Biochemist: The target is 2'-deoxynucleoside 5'-phosphate N-hydrolase 1 from a jawed vertebrate, and the binder is an antibody Fv, numbered sequentially along each chain.

Target: MNIYFCGSIRGGRQDVNIYQRIVKKLQQYGTVLTEHVSSGSLSEKGEDAALDGDKAIHDRDVEWLMMADVIVAEVTQPSLGVGYELGRAVALNKRVFCLFRPSSGKVLSAMIRGASTNSLFQVRDYTEDEVESILEKYFNTIGKN

Starting antibody: VH: QVQLQESGPGLVKPSETLSLTCTVSGFSISDYNWHWVRQAPGKGLEWLGVIGAKGKTKYNTPFTSRLTISVDTSKNQFSLKLSSVTAADTAVYYCARETSTYLDHWGQGTLVTVSS VL: EIVLTQSPDFQSVTPKEKVTITCRASQSVGLMLHWYQQKPDQSPKLLIKHAYLLLSGIPSRFSGSGSGTDFTLTINSLEAEDAATYYCQQGYDYLLTFGQGTKLEIK

Backbone model:
Amino acid sequence: MNIYFCGSIRGGRQDVNIYQRIVKKLQQYGTVLTEHVSSGSLSEKGEDAALDGDKAIHDRDVEWLMMADVIVAEVTQPSLGVGYELGRAVALNKRVFCLFRPSSGKVLSAMIRGASTNSLFQVRDYTEDEVESILEKYFNTIGKN
Amino acid sequence: QVQLQESGPGLVKPSETLSLTCTVSGFSISDYNWHWVRQAPGKGLEWLGVIGAKGKTKYNTPFTSRLTISVDTSKNQFSLKLSSVTAADTAVYYCARETSTYLDHWGQGTLVTVSS
Amino acid sequence: EIVLTQSPDFQSVTPKEKVTITCRASQSVGLMLHWYQQKPDQSPKLLIKHAYLLLSGIPSRFSGSGSGTDFTLTINSLEAEDAATYYCQQGYDYLLTFGQGTKLEIK
């Protein structure tokens, strides 16, 4: 199973920690195409050394979206990039699981929350302590179908 | 269609600088990452370095002191200079375009012989 | 530096046989492992991207598999035109490396 994980690069070190936990759990269910998102590519200092232009980044990420069996998105921190990726995933009829932390005090965009169904596009509110168990329940459910 | 073509002298004297140019057609050079790869006669592929869409370079470690990769956006070209060459630098030199971590377009290659 | 080790270095094969070539990475490269075919006096040609995705126009007898450190290129029913040298390449850390190559010859 190929898994595309996306999350905001704007959240700094705190979001990196929860992203790393999510990616580690996802790796139990398949290959995470974007595993480097949880490592150095989110570093504020690392982006100055990046070689890639915007077209290279875009085309690579779209190619990985097309390869994915499921998209898992951490949507707490607002991100135009994550929103774009989710829009492309919906257009490709991909299975999408969005994770939102209400404890952040943020309000999730109506464009994302309103897309939620009981089928291909799901939005789940979570606390950090629950994230591994929520992912386990989700993947057990889609594995039985 | 994307096409890449290497050009430059086929013969270079020892201790001099090997200089090659890759001319790109079909795409803007500023949109992609561009690589030089070489292959000595009868040997495998050896990656030399890359120039990125933003003009940053990375070089294979053995070449960091001798290799310069540059871009001329007005001519849609990128170039290789390898200084202080020896017979060990005799090879076919390829330019290539990177898309999504792979090299999807290659030039036809040019043989450069280092000999007195 | 991520080292890619191919096996075998050389194989003499009969048409219609199944051929398997392996590539092992010294550390995980995820799915960022790609396969090239190089015929004599020609440029390398990309066959398979991201471990298993065939490029347009590549015959379906070619397939790729693997992730992380262990990868396989398979030719299910070898044809004479498949005589070539095959290379794996990783692009995980922007410092590209190639495997040493696997030469296939027709018996």
């Amino acid at each position: 199973m190929n898994i595309y994980f996306c999350g905001s690069i704007r959240g700094g070190r705190q979001d990196v920690n929860i992203y790393q936990r999510i990616v580690k759990k996802l790796q139990q269910y398949g290959t995470v195409l974007t595993e480097h998102v949880s490592s150095g590519s989110l570093s504020e200092k690392g982006e100055d050394a990046a070689l890639d232009g915007d077209k290279a980044i875009h085309d690579r990420d779209v190619e990985w979206l097309m390869m994915a069996d499921v998209i898992v998105a951490e949507v707490t921190q607002p991100s135009l990039g994550v929103g774009y990726e989710l829009g492309r995933a919906v257009a490709l009829n991909k299975r999408v699981f969005c994770l939102f932390r209400p404890s952040s005090g943020k309000v999730l965009s109506a464009m994302i929350r309103g897309a939620s169904t009981n089928s291909l596009f799901q939005v789940r509110d979570y606390t950090e302590d629950e994230v591994e168990s929520i992912l386990e329940k989700y993947f057990n459910t889609i594995g039985k179908n | 269609q994307v096409q890449l073509q290497e050009s430059g002298p086929g013969l270079v004297k020892p201790s001099e600088t090997l200089s090659l140019t890759c001319t790109v057609s079909g795409f803007s050079i500023s949109d992609y990452n561009w690589h030089w790869v070489r292959q000595a006669p009868g040997k495998g592929l050896e990656w030399l370095g890359v120039i990125g869409a933003k003009g940053k370079t990375k070089y294979n470690t053995p070449f960091t002191s001798r290799l310069t990769i540059s871009v001329d956006t007005s001519k849609n070209q990128f170039s290789l200079k390898l200084s202080s060459v020896t017979a060990a630098d005799t090879a076919v030199y390829y330019c290539a375009r990177e898309t999504s971590t792979y090299l999807d377009h290659w030039g036809q290659g040019t043989l450069v012989t280092v000999s007195s | 530096e991520i080292v890619l080790t191919q096996s075998p270095d050389f194989q003499s094969v009969t048409p219609k046989e199944k051929v398997t070539i392996t590539c092992r990475a010294s550390q995980s490269v995820g799915l960022m492992l790609h396969w090239y075919q190089q015929k004599p006096d020609q440029s390398p040609k990309l066959l398979i991207k991201h471990a298993y995705l065939l490029l347009s126009g590549i015959p379906s007898r070619f397939s790729g598999s693997g992730s992380g450190t262990d990868f396989t290129l398979t030719i299910n029913s070898l044809e004479a035109e498949d005589a070539a040298t095959y290379y794996c390449q990783q692009g995980y850390d922007y410092l590209l490396t190639f495997g040493q190559g696997t030469k296939l010859e027709i018996k």

Where is the site?

Structural biologist: It is largely helical, mixing the target's acidic Glu35, Asp48, Asp52 and Glu63 with hydrophobic Leu51, Trp64 and Met67. All structures and outcomes here are computed predictions, not laboratory measurements. I label antibody residues heavy or light; the rest are the target's.

Biochemist: The first candidate changes heavy lysine 58 to threonine and light histidine 50 to alanine. True or false: predicted binding changes very little.

Structural biologist: Heavy Lys58 has no stable partner, while light His50 hydrogen-bonds to Glu63 and rests against Trp64 and Met67. False; predicted binding deteriorates sharply. No reliable pose emerges, so blaming the lost histidine contacts is only an inference. The starting antibody remains the parent sequence.

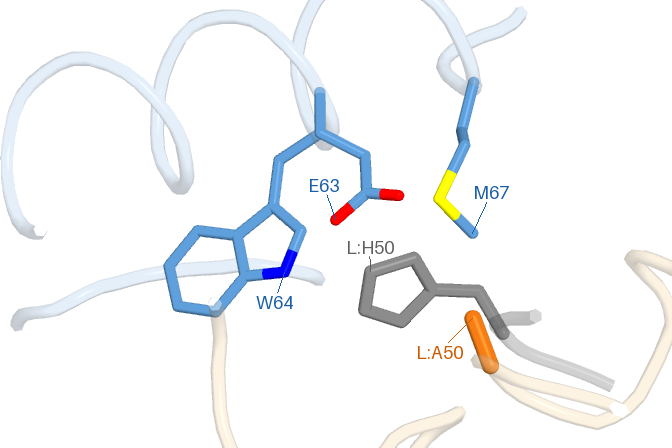
Light histidine 50 to alanine, with the old side chain gray, the new one orange, and target Glu63, Trp64 and Met67 blue. These views use one predicted model apiece and draw its polar contacts as dashes; some don't hold up in repeat predictions, and the text doesn't count them.

Biochemist: Rank light glycine 30 to leucine plus light tyrosine 94 to lysine against the parent sequence.

Structural biologist: The glycine grazes Glu35; the tyrosine contacts Leu51 and hydrogen-bonds to Asp52. The candidate is predicted to bind more strongly. Light Leu30 settles against Thr31 and Glu35, while light Lys94 contacts Asp48 and Leu51 and salt-bridges Asp52. Light Tyr92 also gains a hydrogen bond to Glu35. Added packing and complementary charge may both help, and both substitutions carry forward.

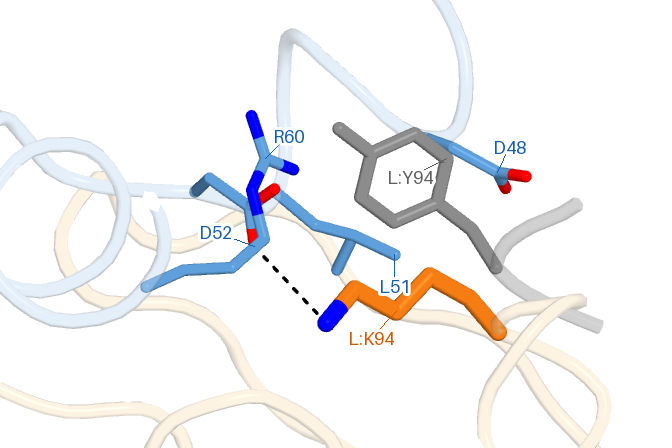
Light tyrosine 94 to lysine, beside target Asp48, Leu51 and Asp52.

Biochemist: How would you classify heavy lysine 54 to arginine, light aspartate 93 to lysine and light lysine 94 to glycine?

Structural biologist: Heavy Lys54 skims the stretch from Ala50 to Asp54, light Asp93 has no regular contact, and light Lys94 pairs with Asp52. The prediction is affinity-reducing. Heavy Arg54 meets Ala50 and salt-bridges Asp54, but neither new light residue engages. Losing the Asp52 bridge plausibly outweighs that gain.

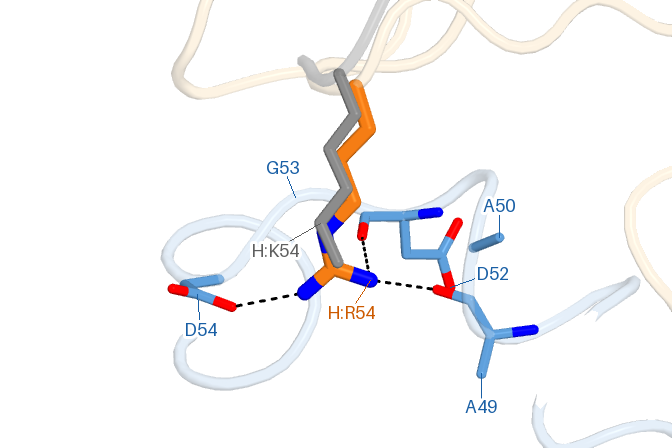
Heavy lysine 54 to arginine, near target Ala50 and Asp54.

Biochemist: True or false: heavy asparagine 33 to aspartate, light tyrosine 52 to tryptophan and light aspartate 93 to serine make little difference.

Structural biologist: Heavy Asn33 hydrogen-bonds to Asp52, light Tyr52 bonds to Asn2 and touches Met67, and light Asp93 is unengaged. False; modelled binding weakens. Heavy Asp33 probably repels Asp52, light Trp52 only brushes the tyrosine's partners, and light Ser93 adds no contact.

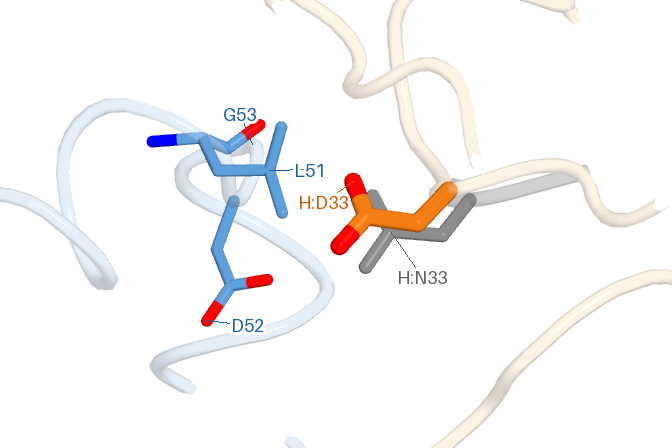
Heavy asparagine 33 to aspartate, beside target Asp52.

Biochemist: Which is predicted to bind more strongly, the parent sequence or a candidate with heavy tyrosine 102 to lysine, light leucine 31 to glutamine and light tyrosine 52 to glutamine?

Structural biologist: Heavy Tyr102 hydrogen-bonds to Glu63, light Leu31 contacts Leu33 and Met67, and light Tyr52 meets Asn2 and Met67. The prediction favors the parent sequence. Heavy Lys102 salt-bridges Glu63 and light Gln31 retains Leu33, but both glutamines lose Met67 and the Asn2 bond disappears, possibly costing more than the bridge provides.

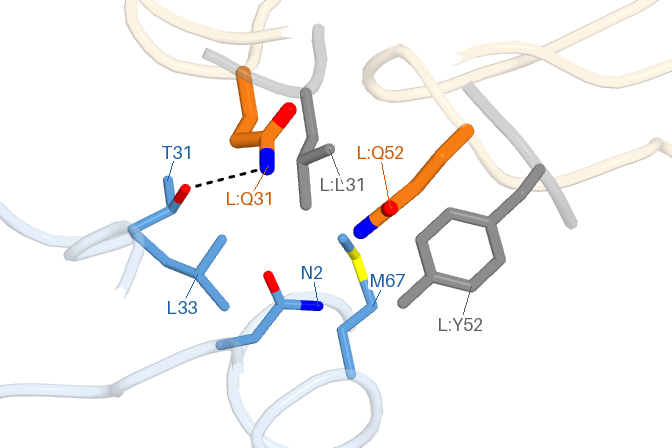
Light leucine 31 and light tyrosine 52, each to glutamine, near target Asn2, Leu33 and Met67.

Biochemist: Classify heavy glutamate 98 to glutamine, heavy tyrosine 102 to arginine and light leucine 95 to arginine: enhancing, reducing or neutral?

Structural biologist: The glutamate sits near like-charged Asp52, the tyrosine bonds to Glu63, and the leucine lacks a partner. Affinity-enhancing, as computed. Heavy Arg102 salt-bridges Glu63, while heavy Gln98 and light Arg95 make no lasting contact. Light His50 switches its hydrogen bond from Glu63 to Trp64. Less repulsion and more positive charge probably suit this acidic site, though no substitution is isolated. All three join the parent sequence.

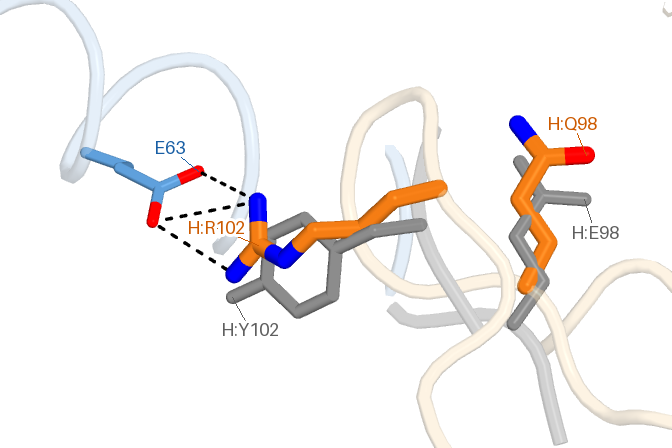
Heavy tyrosine 102 to arginine and heavy glutamate 98 to glutamine, with target Glu63.

Biochemist: True or false: predicted binding hardly moves with heavy glycine 52 to serine, heavy lysine 58 to serine and light tyrosine 52 to asparagine.

Structural biologist: The glycine grazes Leu51, the lysine skims Glu47 and Asp48, and the tyrosine bonds to Asn2. False; expected binding falls steeply. Heavy Ser52 hydrogen-bonds to Asp52, but the other replacements disengage, and light Lys94 loses its salt bridge. The side chain added at the glycine may disturb the fit around Asp52.

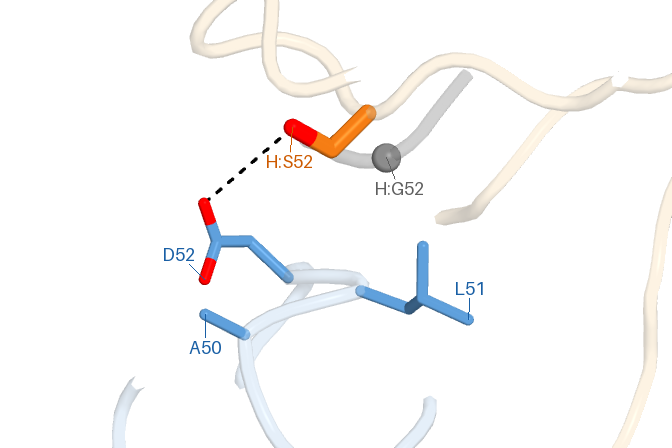
Heavy glycine 52 to serine, beside target Leu51 and Asp52.

Biochemist: Rank heavy lysine 54 to methionine plus heavy arginine 102 to histidine against the parent sequence.

Structural biologist: The lysine just reaches Ala50, and the arginine pairs with Glu63. The parent sequence is predicted to be far stronger. Heavy Met54 lies against Ala50, but heavy His102, shorter and mostly uncharged, scarcely reaches Glu63. The missing salt bridge is the likelier cause.

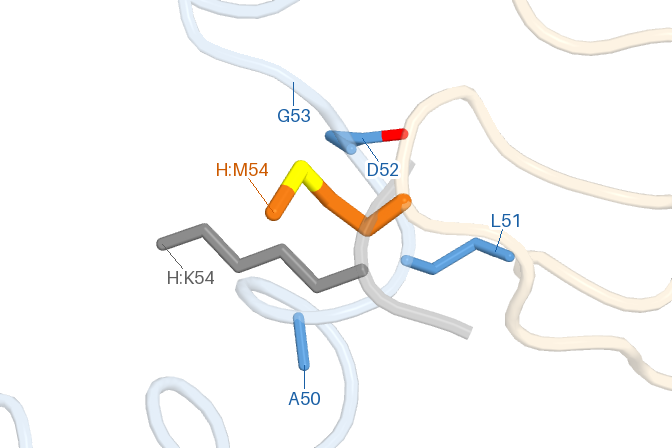
Heavy lysine 54 to methionine, near target Ala50 and Leu51.

Biochemist: What class fits heavy valine 50 to serine, heavy lysine 58 to tyrosine and light lysine 94 to arginine?

Structural biologist: Heavy Val50 and light Lys94 both touch Leu51, the latter also engaging Asp48 and Asp52; heavy Lys58 brushes Glu47 and Asp48. Predicted affinity is reduced. Light Arg94 salt-bridges both aspartates, yet none of the replacements contacts Leu51. Extra charge pairing apparently cannot replace that hydrophobic packing.

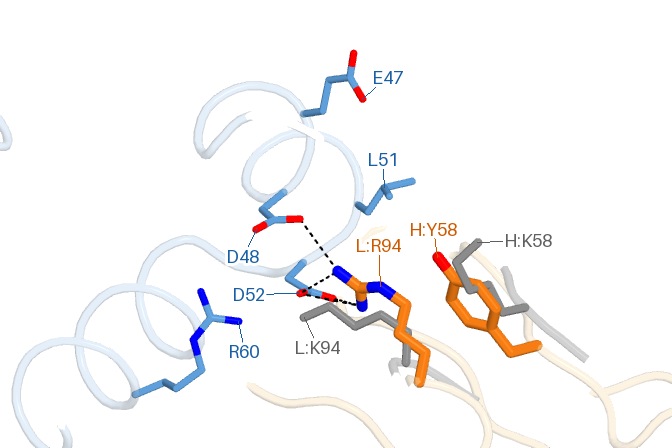
Light lysine 94 to arginine and heavy lysine 58 to tyrosine, around target Asp48, Leu51 and Asp52.

Biochemist: True or false: heavy asparagine 33 to tyrosine, light histidine 50 to leucine and light tyrosine 52 to histidine leave modelled binding much the same.

Structural biologist: The originals hydrogen-bond to Asp52, Trp64 and Asn2, respectively. False; computed binding deteriorates greatly. Heavy Tyr33 keeps the Asp52 bond and adds packing against Leu51 and Ala56, but both light substitutions forfeit their hydrogen bonds, and light Leu53 leaves Met67. Those losses may dominate.

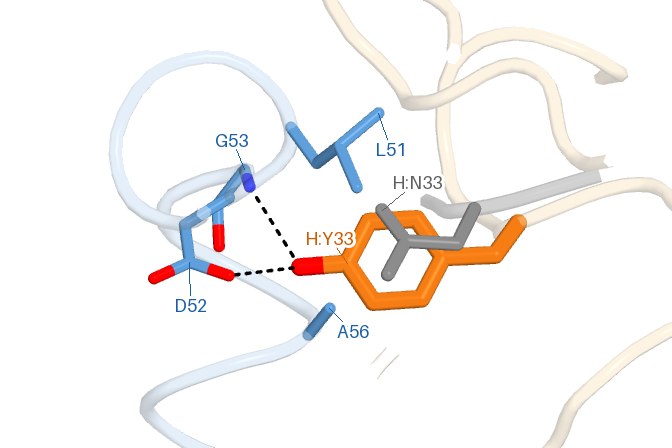
Heavy asparagine 33 to tyrosine, beside target Leu51, Asp52 and Ala56.

Biochemist: How does reverting heavy arginine 102 to tyrosine and light leucine 30 to glycine rank?

Structural biologist: The arginine bridges to Glu63; the leucine rests on Thr31 and Glu35. The parent sequence has stronger predicted binding. Heavy Tyr102 offers a hydrogen bond and packing without charge pairing, and light Gly30 loses contact, suggesting that the bridge, the leucine's packing or both matter.

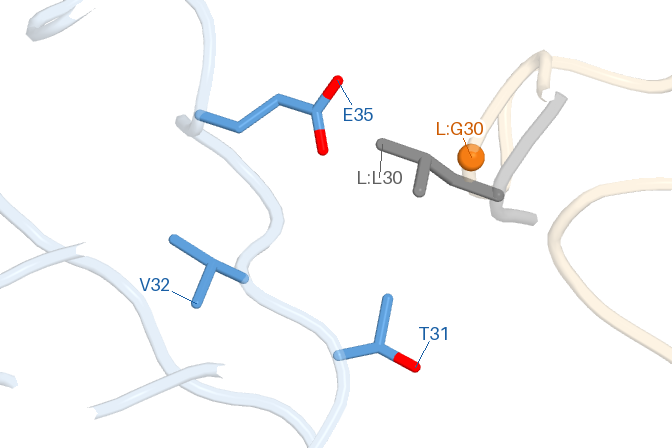
Light leucine 30 to glycine, near target Thr31 and Glu35.

Biochemist: Classify heavy tyrosine 32 to glutamine with heavy serine 100 to tyrosine.

Structural biologist: Heavy Tyr32 lies along Lys55; heavy Ser100 touches Arg60 and hydrogen-bonds to Glu63. Strongly affinity-reducing, in the prediction. Heavy Gln32 makes only glancing contacts. Heavy Tyr100 packs more widely and bonds to Trp64, but drops the Glu63 bond, while light His50 and light Tyr92 lose their hydrogen bonds. Its bulk may disrupt that network.

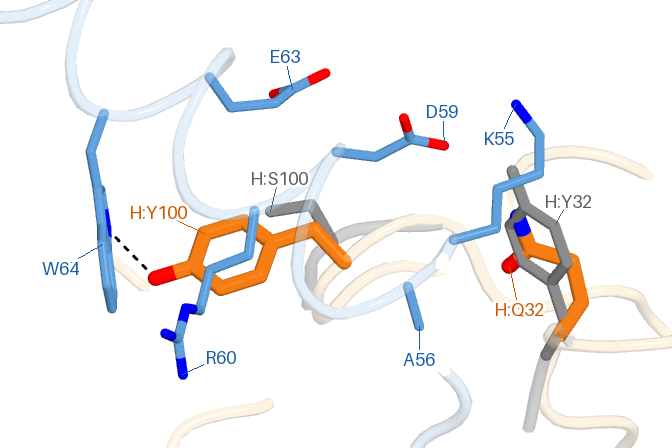
Heavy serine 100 to tyrosine and heavy tyrosine 32 to glutamine, with target Lys55, Arg60, Glu63 and Trp64.

Biochemist: True or false: heavy tyrosine 32 to serine with light leucine 31 to phenylalanine has little effect.

Structural biologist: The tyrosine contacts Lys55; the leucine now only grazes Asn2, Leu33 and Met67. False; predicted binding declines. Light Phe31 nestles against Leu33, Trp64 and Met67, but heavy Ser32 loses Lys55. An aromatic ring along that lysine's hydrocarbon chain may be worth more.

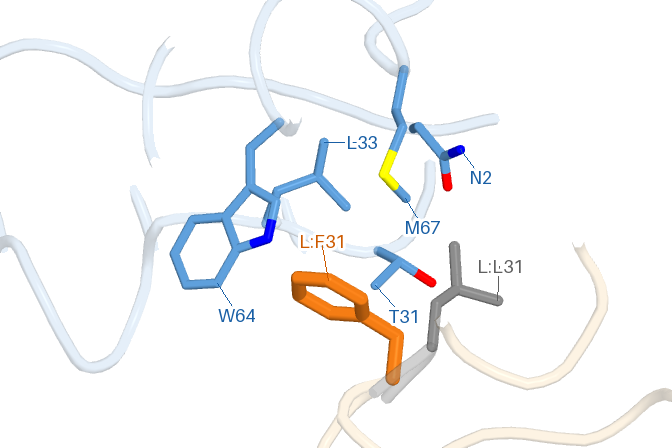
Light leucine 31 to phenylalanine, among target Leu33, Trp64 and Met67.

Biochemist: Rank heavy serine 30 to threonine, heavy serine 100 to proline and light leucine 31 to tyrosine against the parent sequence.

Structural biologist: Heavy Ser30 is unengaged, heavy Ser100 meets Arg60 and Glu63, and light Leu31 has those same faint contacts. Modelled binding is far stronger for the parent sequence. Heavy Thr30 stays free and light Tyr31 reaches Thr31. Heavy Pro100 keeps Arg60 but cannot donate a hydrogen bond to Glu63, a plausible cause.

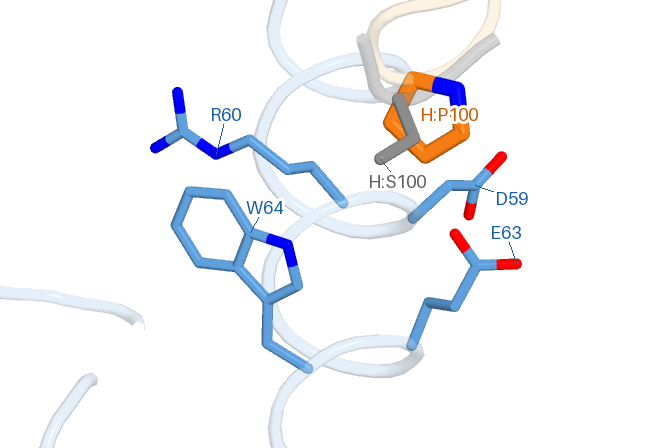
Heavy serine 100 to proline, beside target Arg60 and Glu63.

Biochemist: Which design is best overall?

Structural biologist: The one combining heavy Gln98 and Arg102 with light Leu30, Lys94 and Arg95. It is predicted to bind far better than the start, with a confidently modelled interface.

Its sequence: VH: QVQLQESGPGLVKPSETLSLTCTVSGFSISDYNWHWVRQAPGKGLEWLGVIGAKGKTKYNTPFTSRLTISVDTSKNQFSLKLSSVTAADTAVYYCARQTSTRLDHWGQGTLVTVSS VL: EIVLTQSPDFQSVTPKEKVTITCRASQSVLLMLHWYQQKPDQSPKLLIKHAYLLLSGIPSRFSGSGSGTDFTLTINSLEAEDAATYYCQQGYDKRLTFGQGTKLEIK

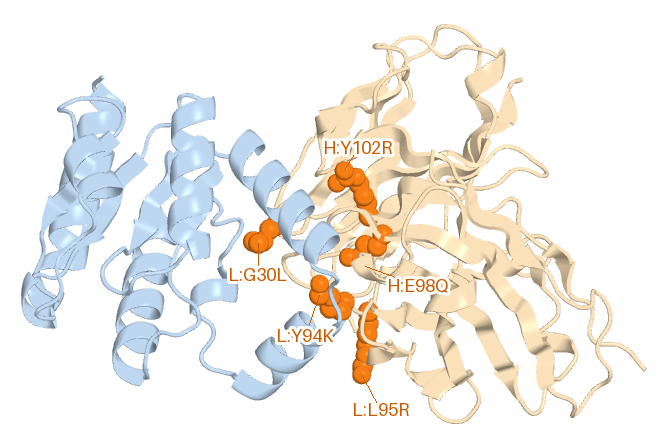
The whole final complex, target pale blue and antibody pale orange, with side chains that differ from the start as orange spheres.

Biochemist: What does this target want from a binder?

Structural biologist: The predictions favor positive charges facing its acids, with light Lys94 at Asp52 and heavy Arg102 and light Lys49 at Glu63. Small hydrogen-bond donors, heavy Asn33 and Ser100, support those pairings. Around them, the favored packing puts heavy Val50 on Leu51, heavy Tyr32 along Lys55 and light Leu30 against Thr31 and Glu35, while the polar rings of light His50 and light Tyr52 bond to Trp64 and Asn2.

Because the substitutions come in groups, individual roles remain inferences. Still, the predictions argue against acidic side chains near Asp52, tyrosine or proline at heavy position 100, stripping packing from Leu51 or Lys55, and trading established hydrogen bonds for extra bulk.